The surface this binder covers is a strand-rich face of the target, running into a loop near the end of the chain. It is a mixed surface: lysines give it positive charge, threonines and a glutamine offer hydrogen bonds, two isoleucines make greasy spots, and a lone aspartate sits towards one side. The target is an avidin-family protein from Legionella wadsworthii, a family best known for binding biotin. The binder is a nanobody, and it meets this face with all three of its variable loops, CDR1, CDR2 and CDR3. Every structure and every verdict on binding here was computed from a modelled interface; nothing was measured.

Residues are counted straight along each chain as shown, not by an antibody scheme. "The parent sequence" always means the best design so far.

The target: MKKYLFVIALFAGSSVFAQSNKSINIEGDYNCTGTEHDTKAKFTCDESIKKTGETYAFTAKCNDGTSFTGTGIYDLKQHQLSIAFRNNRNMEEIGISVKSMRQDGQMIGKWTNLDKSTIGHTTCIKQKT

The starting nanobody: EVQLQASGGGLVQAGGSLRLSCAASGSDVLFNIAAWYRQSPGKERELVAKSAGKSTTYADSVKGRFTISNDAAKNTVDLQMNSLKPEDTAVYYCNANVADVDDPRFEPRDVWGQGTQVTVSS

Here is the predicted structure of the unmutated complex.
């Protein structure tokens, strides 16, 4: 009786630490700047990341009027969000992005379009609500 | 490597205007956080204006007179200074948290520009 109660309490404590790591919240709205993968021309986007289950919904609205939607998977150990995205008005413009979450609240990343061999960069800061 | 170049300082009459400009070197740098600081003789360097994404903050002494604009796509951060007063006389410094895309680690770091003198005569 008493031995089982002690063991249960110890495992409960360990579970609390594991759940604290799972509570890292990358959801939010971000102000992003980046470079095109080919021309290196600068752009800005307002990006949104929302948890939708085991994956994250991604949206972007950029300064040239383009917009994108996508799906991301977040790796807790690497602090990385991997995204596949598509231009909402050009179904053939598909890309990938990998974003690393920094301790200072910035996301830094690399991106490219499908079938391209060059890399663009992004840096994002979470908007204050 | 990465450098900020501040310009637009000079001598102006009280009540006048100046526009300071700060440009990051190279088309391969990115930032979302930039600021202007100033330092008068015998005083500590103080924050004048800060831009972080679309958010801005100002020192109380300049609110309503100064406007910061950050154009990360153009690698510039400008400070429009209106209704200048003699107490605005200082060396102005720009600062940005810059990521160099040619750096393999691609990590943002603080970079400071050279100061530009602003002198407001009465």
């Amino acid at each position: 009786m008493k031995k089982y109660l002690f063991v249960i309490a110890l495992f409960a404590g360990s579970s609390v630490f594991a759940q604290s790591n799972k509570s890292i919240n990358i959801e939010g709205d971000y102000n992003c700047t980046g470079t095109e993968h080919d021309t290196k021309a600068k752009f800005t986007c307002d990006e949104s990341i929302k948890k939708t289950g085991e994956t994250y919904a991604f949206t972007a609205k950029c300064n040239d009027g383009t917009s994108f939607t996508g799906t991301g998977i977040y790796d807790l150990k690497q602090h990385q969000l991997s995204i596949a995205f598509r231009n909402n008005r050009n179904m053939e413009e598909i890309g990938i992005s990998v974003k690393s979450m920094r301790q200072d609240g910035q996301m830094i990343g690399k991106w490219t379009n499908l079938d391209k061999s060059t890399i663009g960069h992004t840096t994002c800061i979470k908007q204050k609500t | 490597e990465v450098q900020l170049q501040a310009s637009g300082g000079g001598l102006v009459q009280a009540g006048g205007s100046l526009r300071l400009s700060c440009a990051a070197s190279g088309s391969d740098v990115l930032f979302n956080i930039a600021a202007w600081y100033r330092q008068s003789p015998g005083k500590e360097r103080e924050l004048v204006a800060k831009s972080a994404g679309k958010s801005t903050t100002y020192a109380d002494s300049v609110k309503g007179r100064f406007t910061i604009s950050n154009d990360a796509a153009k690698n510039t951060v400008d400070l429009q200074m209106n209704s200048l007063k003699p107490e605005d006389t200082a060396v102005y410094y720009c600062n940005a948290n810059v990521a160099d895309v040619d750096d393999p680690r691609f990590e943002p770091r603080d970079v400071w520009g050279q100061g530009t003198q602003v002198t407001v005569s009465s």

The first variant carried three substitutions: D28→I and L30→F in CDR1, and F106→Q in CDR3. In the parent sequence, D28 only brushed the target's K42. L30 was a major contact, lying against T33, G34, T35, K42, H121, T122 and T123, while F106 rested on I108, H121 and T122. The modelled interface deteriorated badly, and the parent sequence stayed. No trustworthy pose emerged, so there were no new contacts to read. One plausible factor is that glutamine put a polar group where an aromatic ring had covered I108, but the three changes can't be separated.

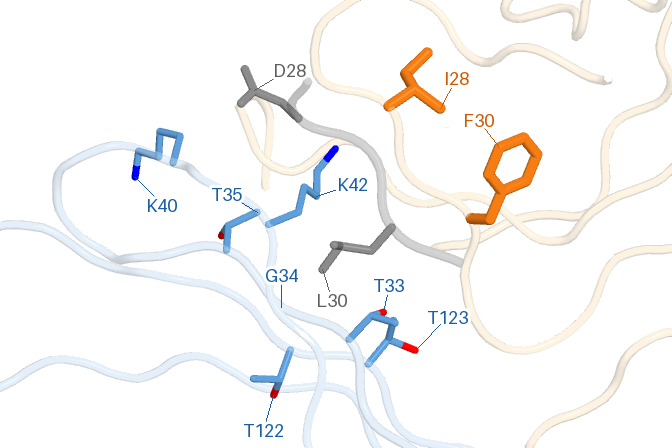
Close-up of D28→I and L30→F laid onto the parent's pose, with old side chains gray, new ones orange, and target residues T33, G34, T35, K40, K42, T122 and T123 blue. Each close-up shows one of several predicted models, with close polar atoms joined by dashes; a bond that most other predictions lack is treated as absent in the text.

The second variant paired N32→S in CDR1 with P108→L in CDR3. N32 had hydrogen-bonded to the backbone of the target's T123 and touched I125; P108 had leaned on R102 and I108. This was a better predicted binder by a plain margin, and both substitutions were carried forward. S32 now hydrogen-bonded to Q106 and still touched I125, while L108 covered Q106 as well as R102 and I108. Nearby, F31's backbone picked up a hydrogen bond to T123, and K54's backbone bond moved from N31 to Q127. Leucine's greasy side chain probably suited I108, though the pair was only tested together.

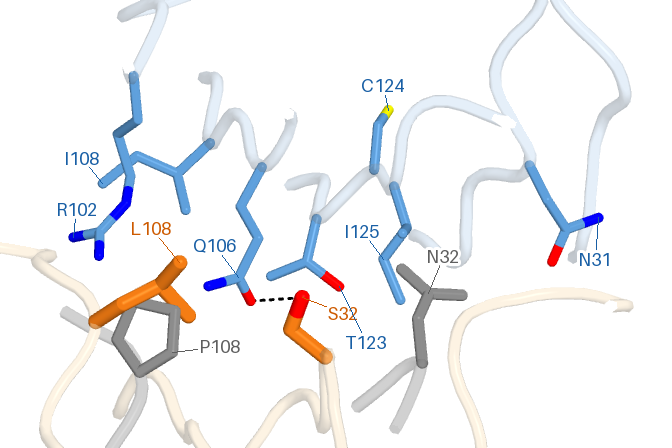
Close-up of N32→S and P108→L, with target residues N31, R102, Q106, I108, T123, C124 and I125.

Next came F31→W, K54→R and L108→Y. F31, in CDR1, held T123 through its backbone. K54, in CDR2, made a salt bridge with the target's D46 and a backbone hydrogen bond to Q127. L108 covered R102, Q106 and I108. The variant was expected to reduce affinity sharply, so the parent sequence was kept. The model gave no dependable placement for the new side chains. Arginine keeps lysine's positive charge, so the two larger aromatic rings seem likelier suspects, but that is only an inference.

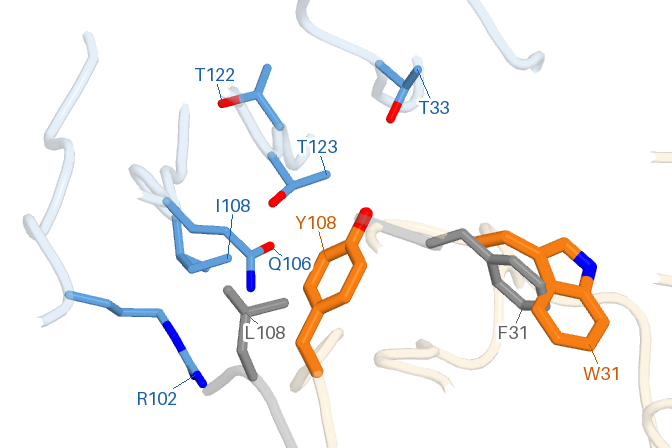
Close-up of F31→W and L108→Y, with target residues T33, R102, Q106, I108, T122 and T123.

Then L30→F was tried alone. L30 still had its seven neighbours: T33, G34, T35, K42, H121, T122 and T123. The predicted loss was large, and leucine stayed. Again the pose could not be trusted. Because nothing else had changed, this loss does belong to position 30. Both side chains are greasy, so the likelier problem is size and shape: a bulky, flat ring in a place that leucine already filled.

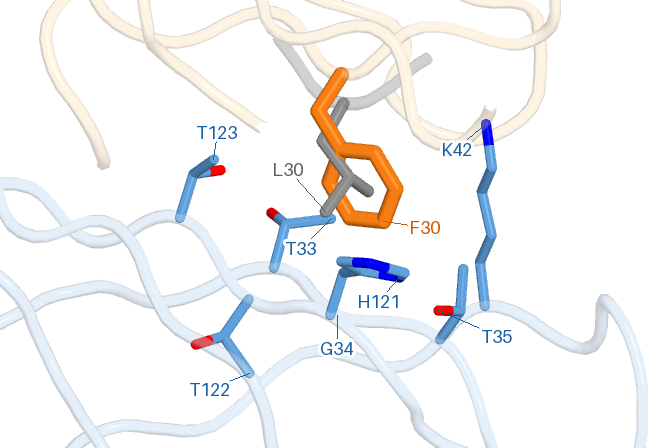
Close-up of L30→F, with target residues T33, G34, T35, K42, H121, T122 and T123.

The following variant joined S32→R with F106→W. S32 hydrogen-bonded to Q106 and touched I125, and F106 lay against I108, G109, K110 and H121. The substitutions were computed to be strongly unfavorable, and neither was kept. This time the contacts could be read. R32 hydrogen-bonded to N31 instead of Q106 and spread over C32, T33, T123 and I125; W106 kept I108, K110 and H121 but left G109. F31's backbone bond to T123 disappeared. The long arginine probably cost more in lost hydrogen bonds than it returned in added surface, though tryptophan may share the blame.

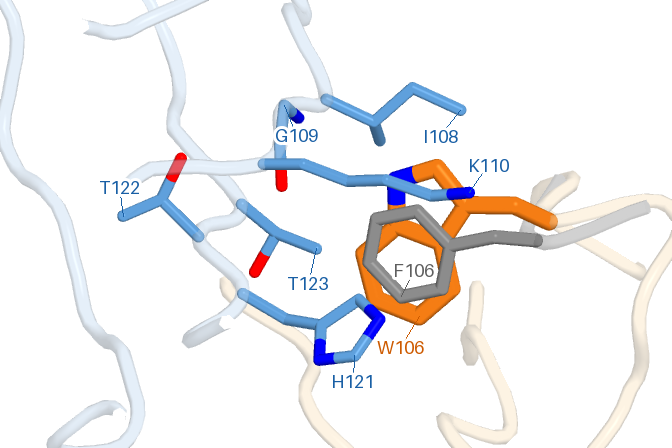
Close-up of F106→W, with target residues I108, G109, K110, H121, T122 and T123.

A gentler change at the same CDR1 position came next: S32→T, by itself. The serine's contacts were the ones just described, a hydrogen bond to Q106 and a touch on I125. The modelled interface was essentially unchanged, so the parent sequence stood. T32 kept the bond to Q106 and rested on T123 and C124 rather than I125. A52 lost its contact with I125, and L108 its contact with R102. Threonine has the same hydroxyl group as serine, which likely explains why so little changed.

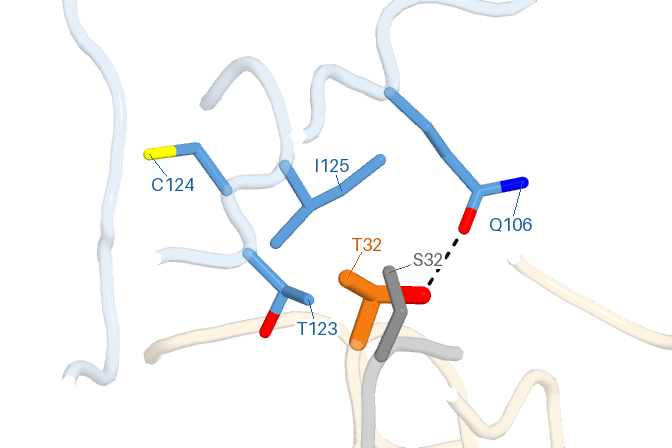
Close-up of S32→T, with target residues Q106, T123, C124 and I125.

Another triple followed: F31→Q, K54→T and F106→I. The parent residues provided, in turn, a backbone bond to T123, the salt bridge with D46 plus a backbone bond to Q127, and an aromatic patch over I108, G109, K110 and H121. A large predicted loss resulted, and all three were dropped. The model offered no reliable view of the new contacts. Threonine carries no charge, so it could not have kept the salt bridge with D46; that may be part of the story, but not provably all of it.

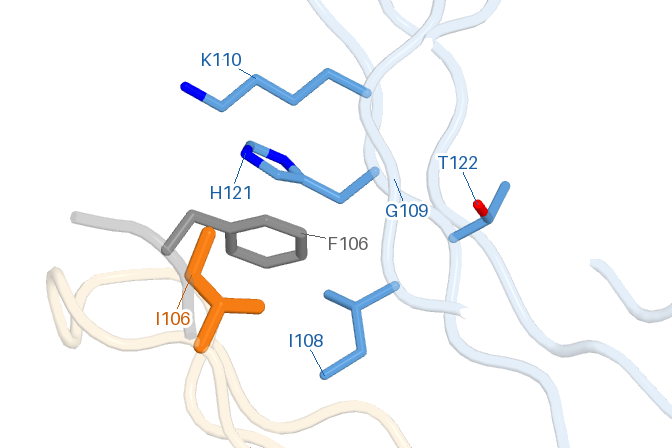
Close-up of F106→I, with target residues I108, G109, K110, H121 and T122.

Attention then moved along CDR2 to S55→D, a single substitution. S55 had made only a glancing contact with Q127. The variant was expected to enhance affinity, a plain gain, and D55 joined the parent sequence. The aspartate's side chain hydrogen-bonded to the backbone of K128 and lay against both Q127 and K128. A52's contact with I125 was lost along the way. A negative charge beside a lysine is a sensible match, and here no other edit competes for the credit.

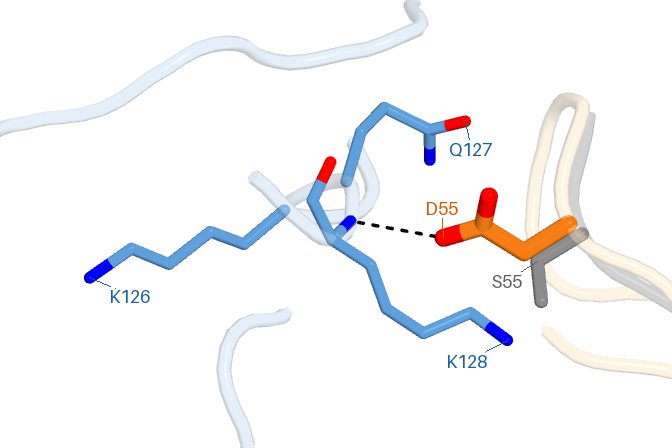
Close-up of S55→D, with target residues K126, Q127 and K128.

S32→L and N97→E were tested together. In the parent sequence, S32 in CDR1 and N97 in CDR3 each hydrogen-bonded to Q106. The result was a poorer predicted binder, a plain loss rather than a collapse, and the parent sequence was retained. L32 did cover more of the target, touching Q106, T123, C124 and I125, but it cannot hydrogen-bond through its side chain, and E97 merely grazed Q106. With both bonds gone, the glutamine was probably left poorly satisfied.

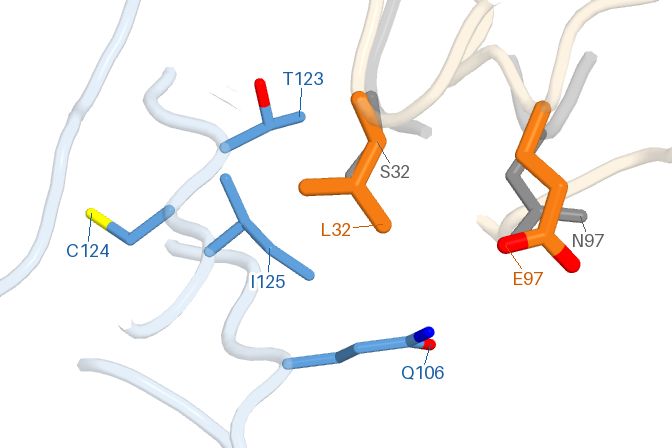
Close-up of S32→L and N97→E, with target residues Q106, T123, C124 and I125.

The next variant changed the same neighbourhood more heavily: S32→E, I33→N and N97→R. S32 and N97 still bonded to Q106, and I33 rested on Q106 and I125. The modelled interface deteriorated severely, and nothing was carried over. There was no credible pose to inspect. Asparagine is polar where isoleucine had met the greasy I125, which may have hurt, but three changes at once leave the cause open.

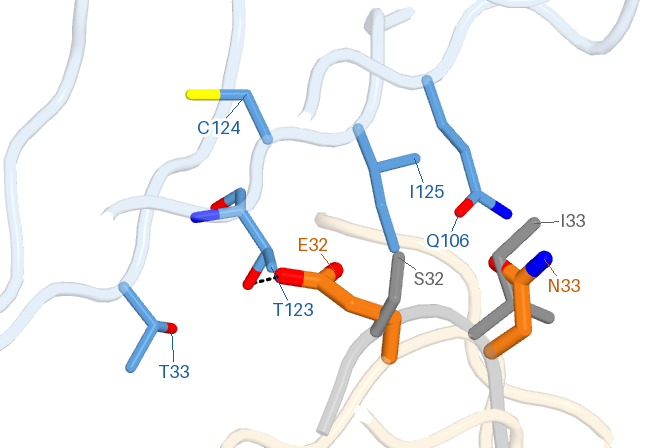
Close-up of S32→E and I33→N, with target residues T33, Q106, T123, C124 and I125.

L30→I and L108→F formed the next pair. L30 was still surrounded by its seven target residues, and L108 still covered R102, Q106 and I108. The pair was computed to be highly unfavorable, so both leucines remained. The new contacts could not be modelled with confidence. Since both replacements are as greasy as leucine, shape is a likelier culprit than polarity, though the two effects weren't separated.

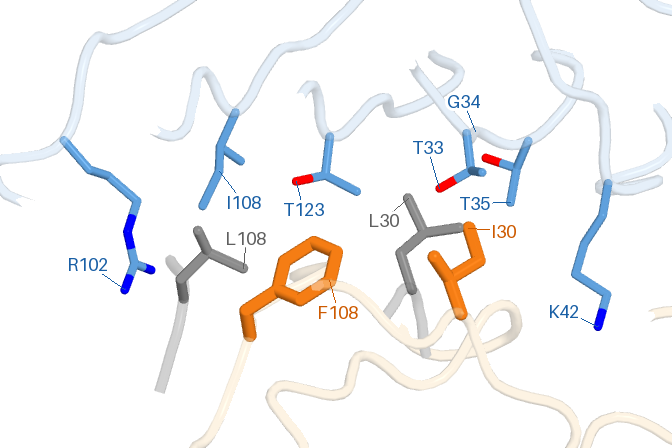
Close-up of L30→I and L108→F, with target residues T33, G34, T35, K42, R102, I108 and T123.

A52→L came alone, in CDR2. A52's backbone hydrogen-bonded to Q127. A large predicted loss followed, and alanine stayed. On paper this is surprising: L52 kept the backbone bond and added a contact with I125. But salt bridges from the binder's D28 and D102 to the target's K40 both vanished. The larger side chain may have shifted the binder slightly; the local contacts alone don't explain the result.

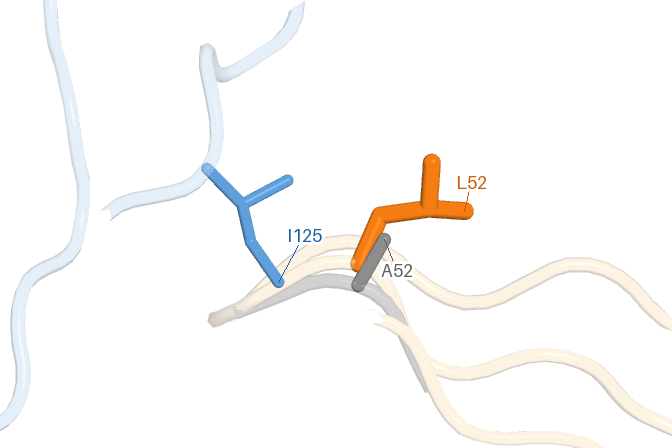
Close-up of A52→L, with target residue I125.

Three substitutions came next: A52→Y, K54→H and V101→K. A52 gave the backbone bond to Q127, K54 the salt bridge with D46 and its own backbone bond to Q127, and V101, in CDR3, rested on H121. The variant was expected to reduce affinity greatly and was set aside. No placement was firm enough to interpret. Histidine is mostly uncharged at neutral pH, so a weaker pairing with D46 is one possible reason among several.

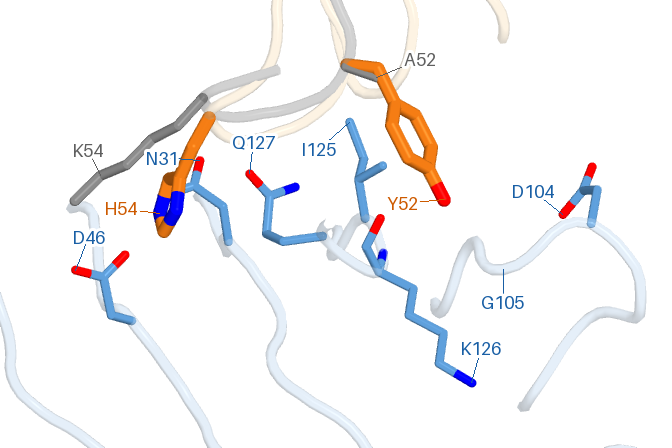
Close-up of A52→Y and K54→H laid onto the parent's pose, with target residues N31, D46, D104, G105, I125, K126 and Q127.

G53→N was then combined with N97→S. G53, in CDR2, lightly touched N31, I125 and Q127, and N97 hydrogen-bonded to Q106. The modelled interface was much the worse for it, and the parent sequence held. The contacts were again unresolved. Glycine has no side chain, so asparagine may have brought bulk into a tight spot, but the change at N97 could have contributed too.

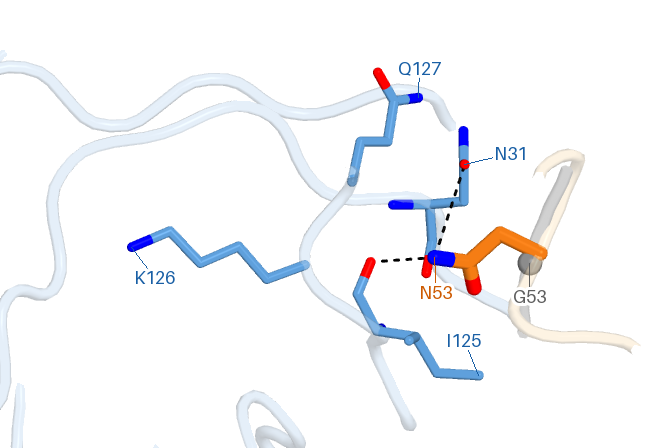
Close-up of G53→N, with target residues N31, I125, K126 and Q127.

The next variant carried K54→R, N97→D and D110→N. K54 paired with D46 and bonded to Q127 through its backbone, N97 bonded to Q106, and D110, in CDR3, had no steady contact with the target. The modelled interface improved plainly, and all three entered the parent sequence. R54 and D97 kept the old contacts. Backbone hydrogen bonds appeared from S27 to K42 and from D55 to Q127, while D28's salt bridge with K40 and the bonds from V29 and N75 to K42 were lost. Arginine's preserved charge fits D46, but no single edit can claim the gain.

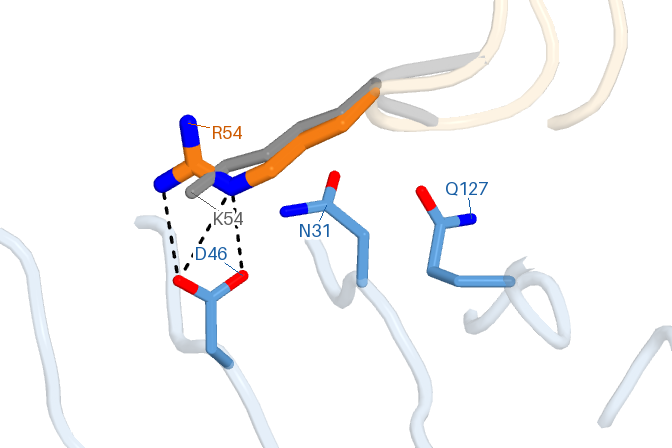
Close-up of K54→R, with target residues N31, D46 and Q127.

Last came G53→S with L108→T. G53 still made light contact with N31, I125 and Q127, and L108 covered R102, Q106 and I108. The predicted loss was large, and the parent sequence stood. The model again reached no settled pose. Threonine is smaller and more polar than leucine, so I108 was probably less well covered, though the serine may also have done harm.

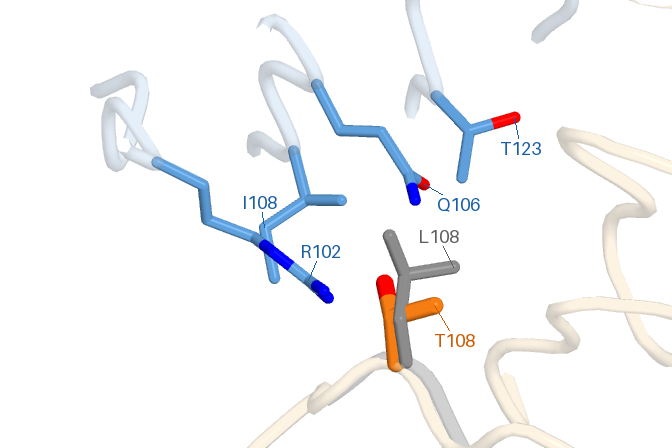
Close-up of L108→T, with target residues R102, Q106, I108 and T123.

The overall best was therefore the variant with R54, D97 and N110, built on S32, L108 and D55. It was a far better predicted binder than the starting design, with a confidently modelled interface.

The final nanobody: EVQLQASGGGLVQAGGSLRLSCAASGSDVLFSIAAWYRQSPGKERELVAKSAGRDTTYADSVKGRFTISNDAAKNTVDLQMNSLKPEDTAVYYCNADVADVDDPRFELRNVWGQGTQVTVSS

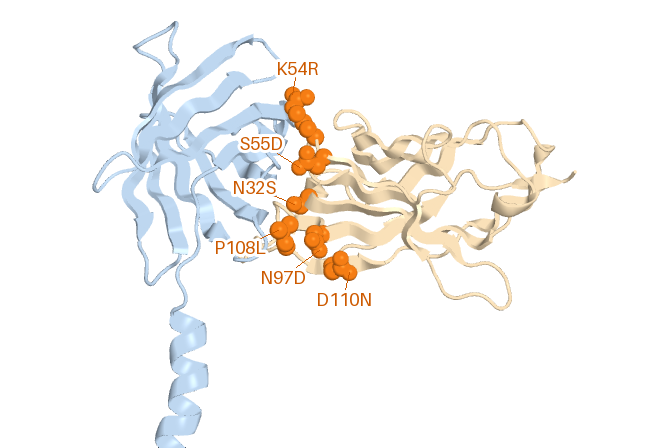
The whole final complex, with the target pale blue, the binder pale orange, and the side chains that differ from the start shown as orange spheres.

So what does this target want from a binder? The predictions favor leucine at position 30, deep among the threonines; phenylalanine alone was enough to spoil it, and isoleucine failed in company. At 32 they favor a small hydroxyl side chain that bonds to Q106, serine or threonine, over arginine, leucine or glutamate, each of which was tested alongside other changes. At 97, asparagine and aspartate both kept a bond to Q106, while the longer glutamate did not.

In CDR2, they favor a small residue at 52, a positive charge at 54 to face D46, and aspartate at 55 to meet K128. The cases for 52 and 55 rest on single substitutions. Keeping glycine at 53 looks prudent, since both replacements sat in losing variants.

In CDR3, they favor greasy cover over I108, from F106 and L108. Every replacement tried for those two in the improved designs lost, but always with partners, so that advice is softer. The things to avoid are extra bulk where the fit is already close, and giving up the polar partners of Q106 and D46 for more greasy surface.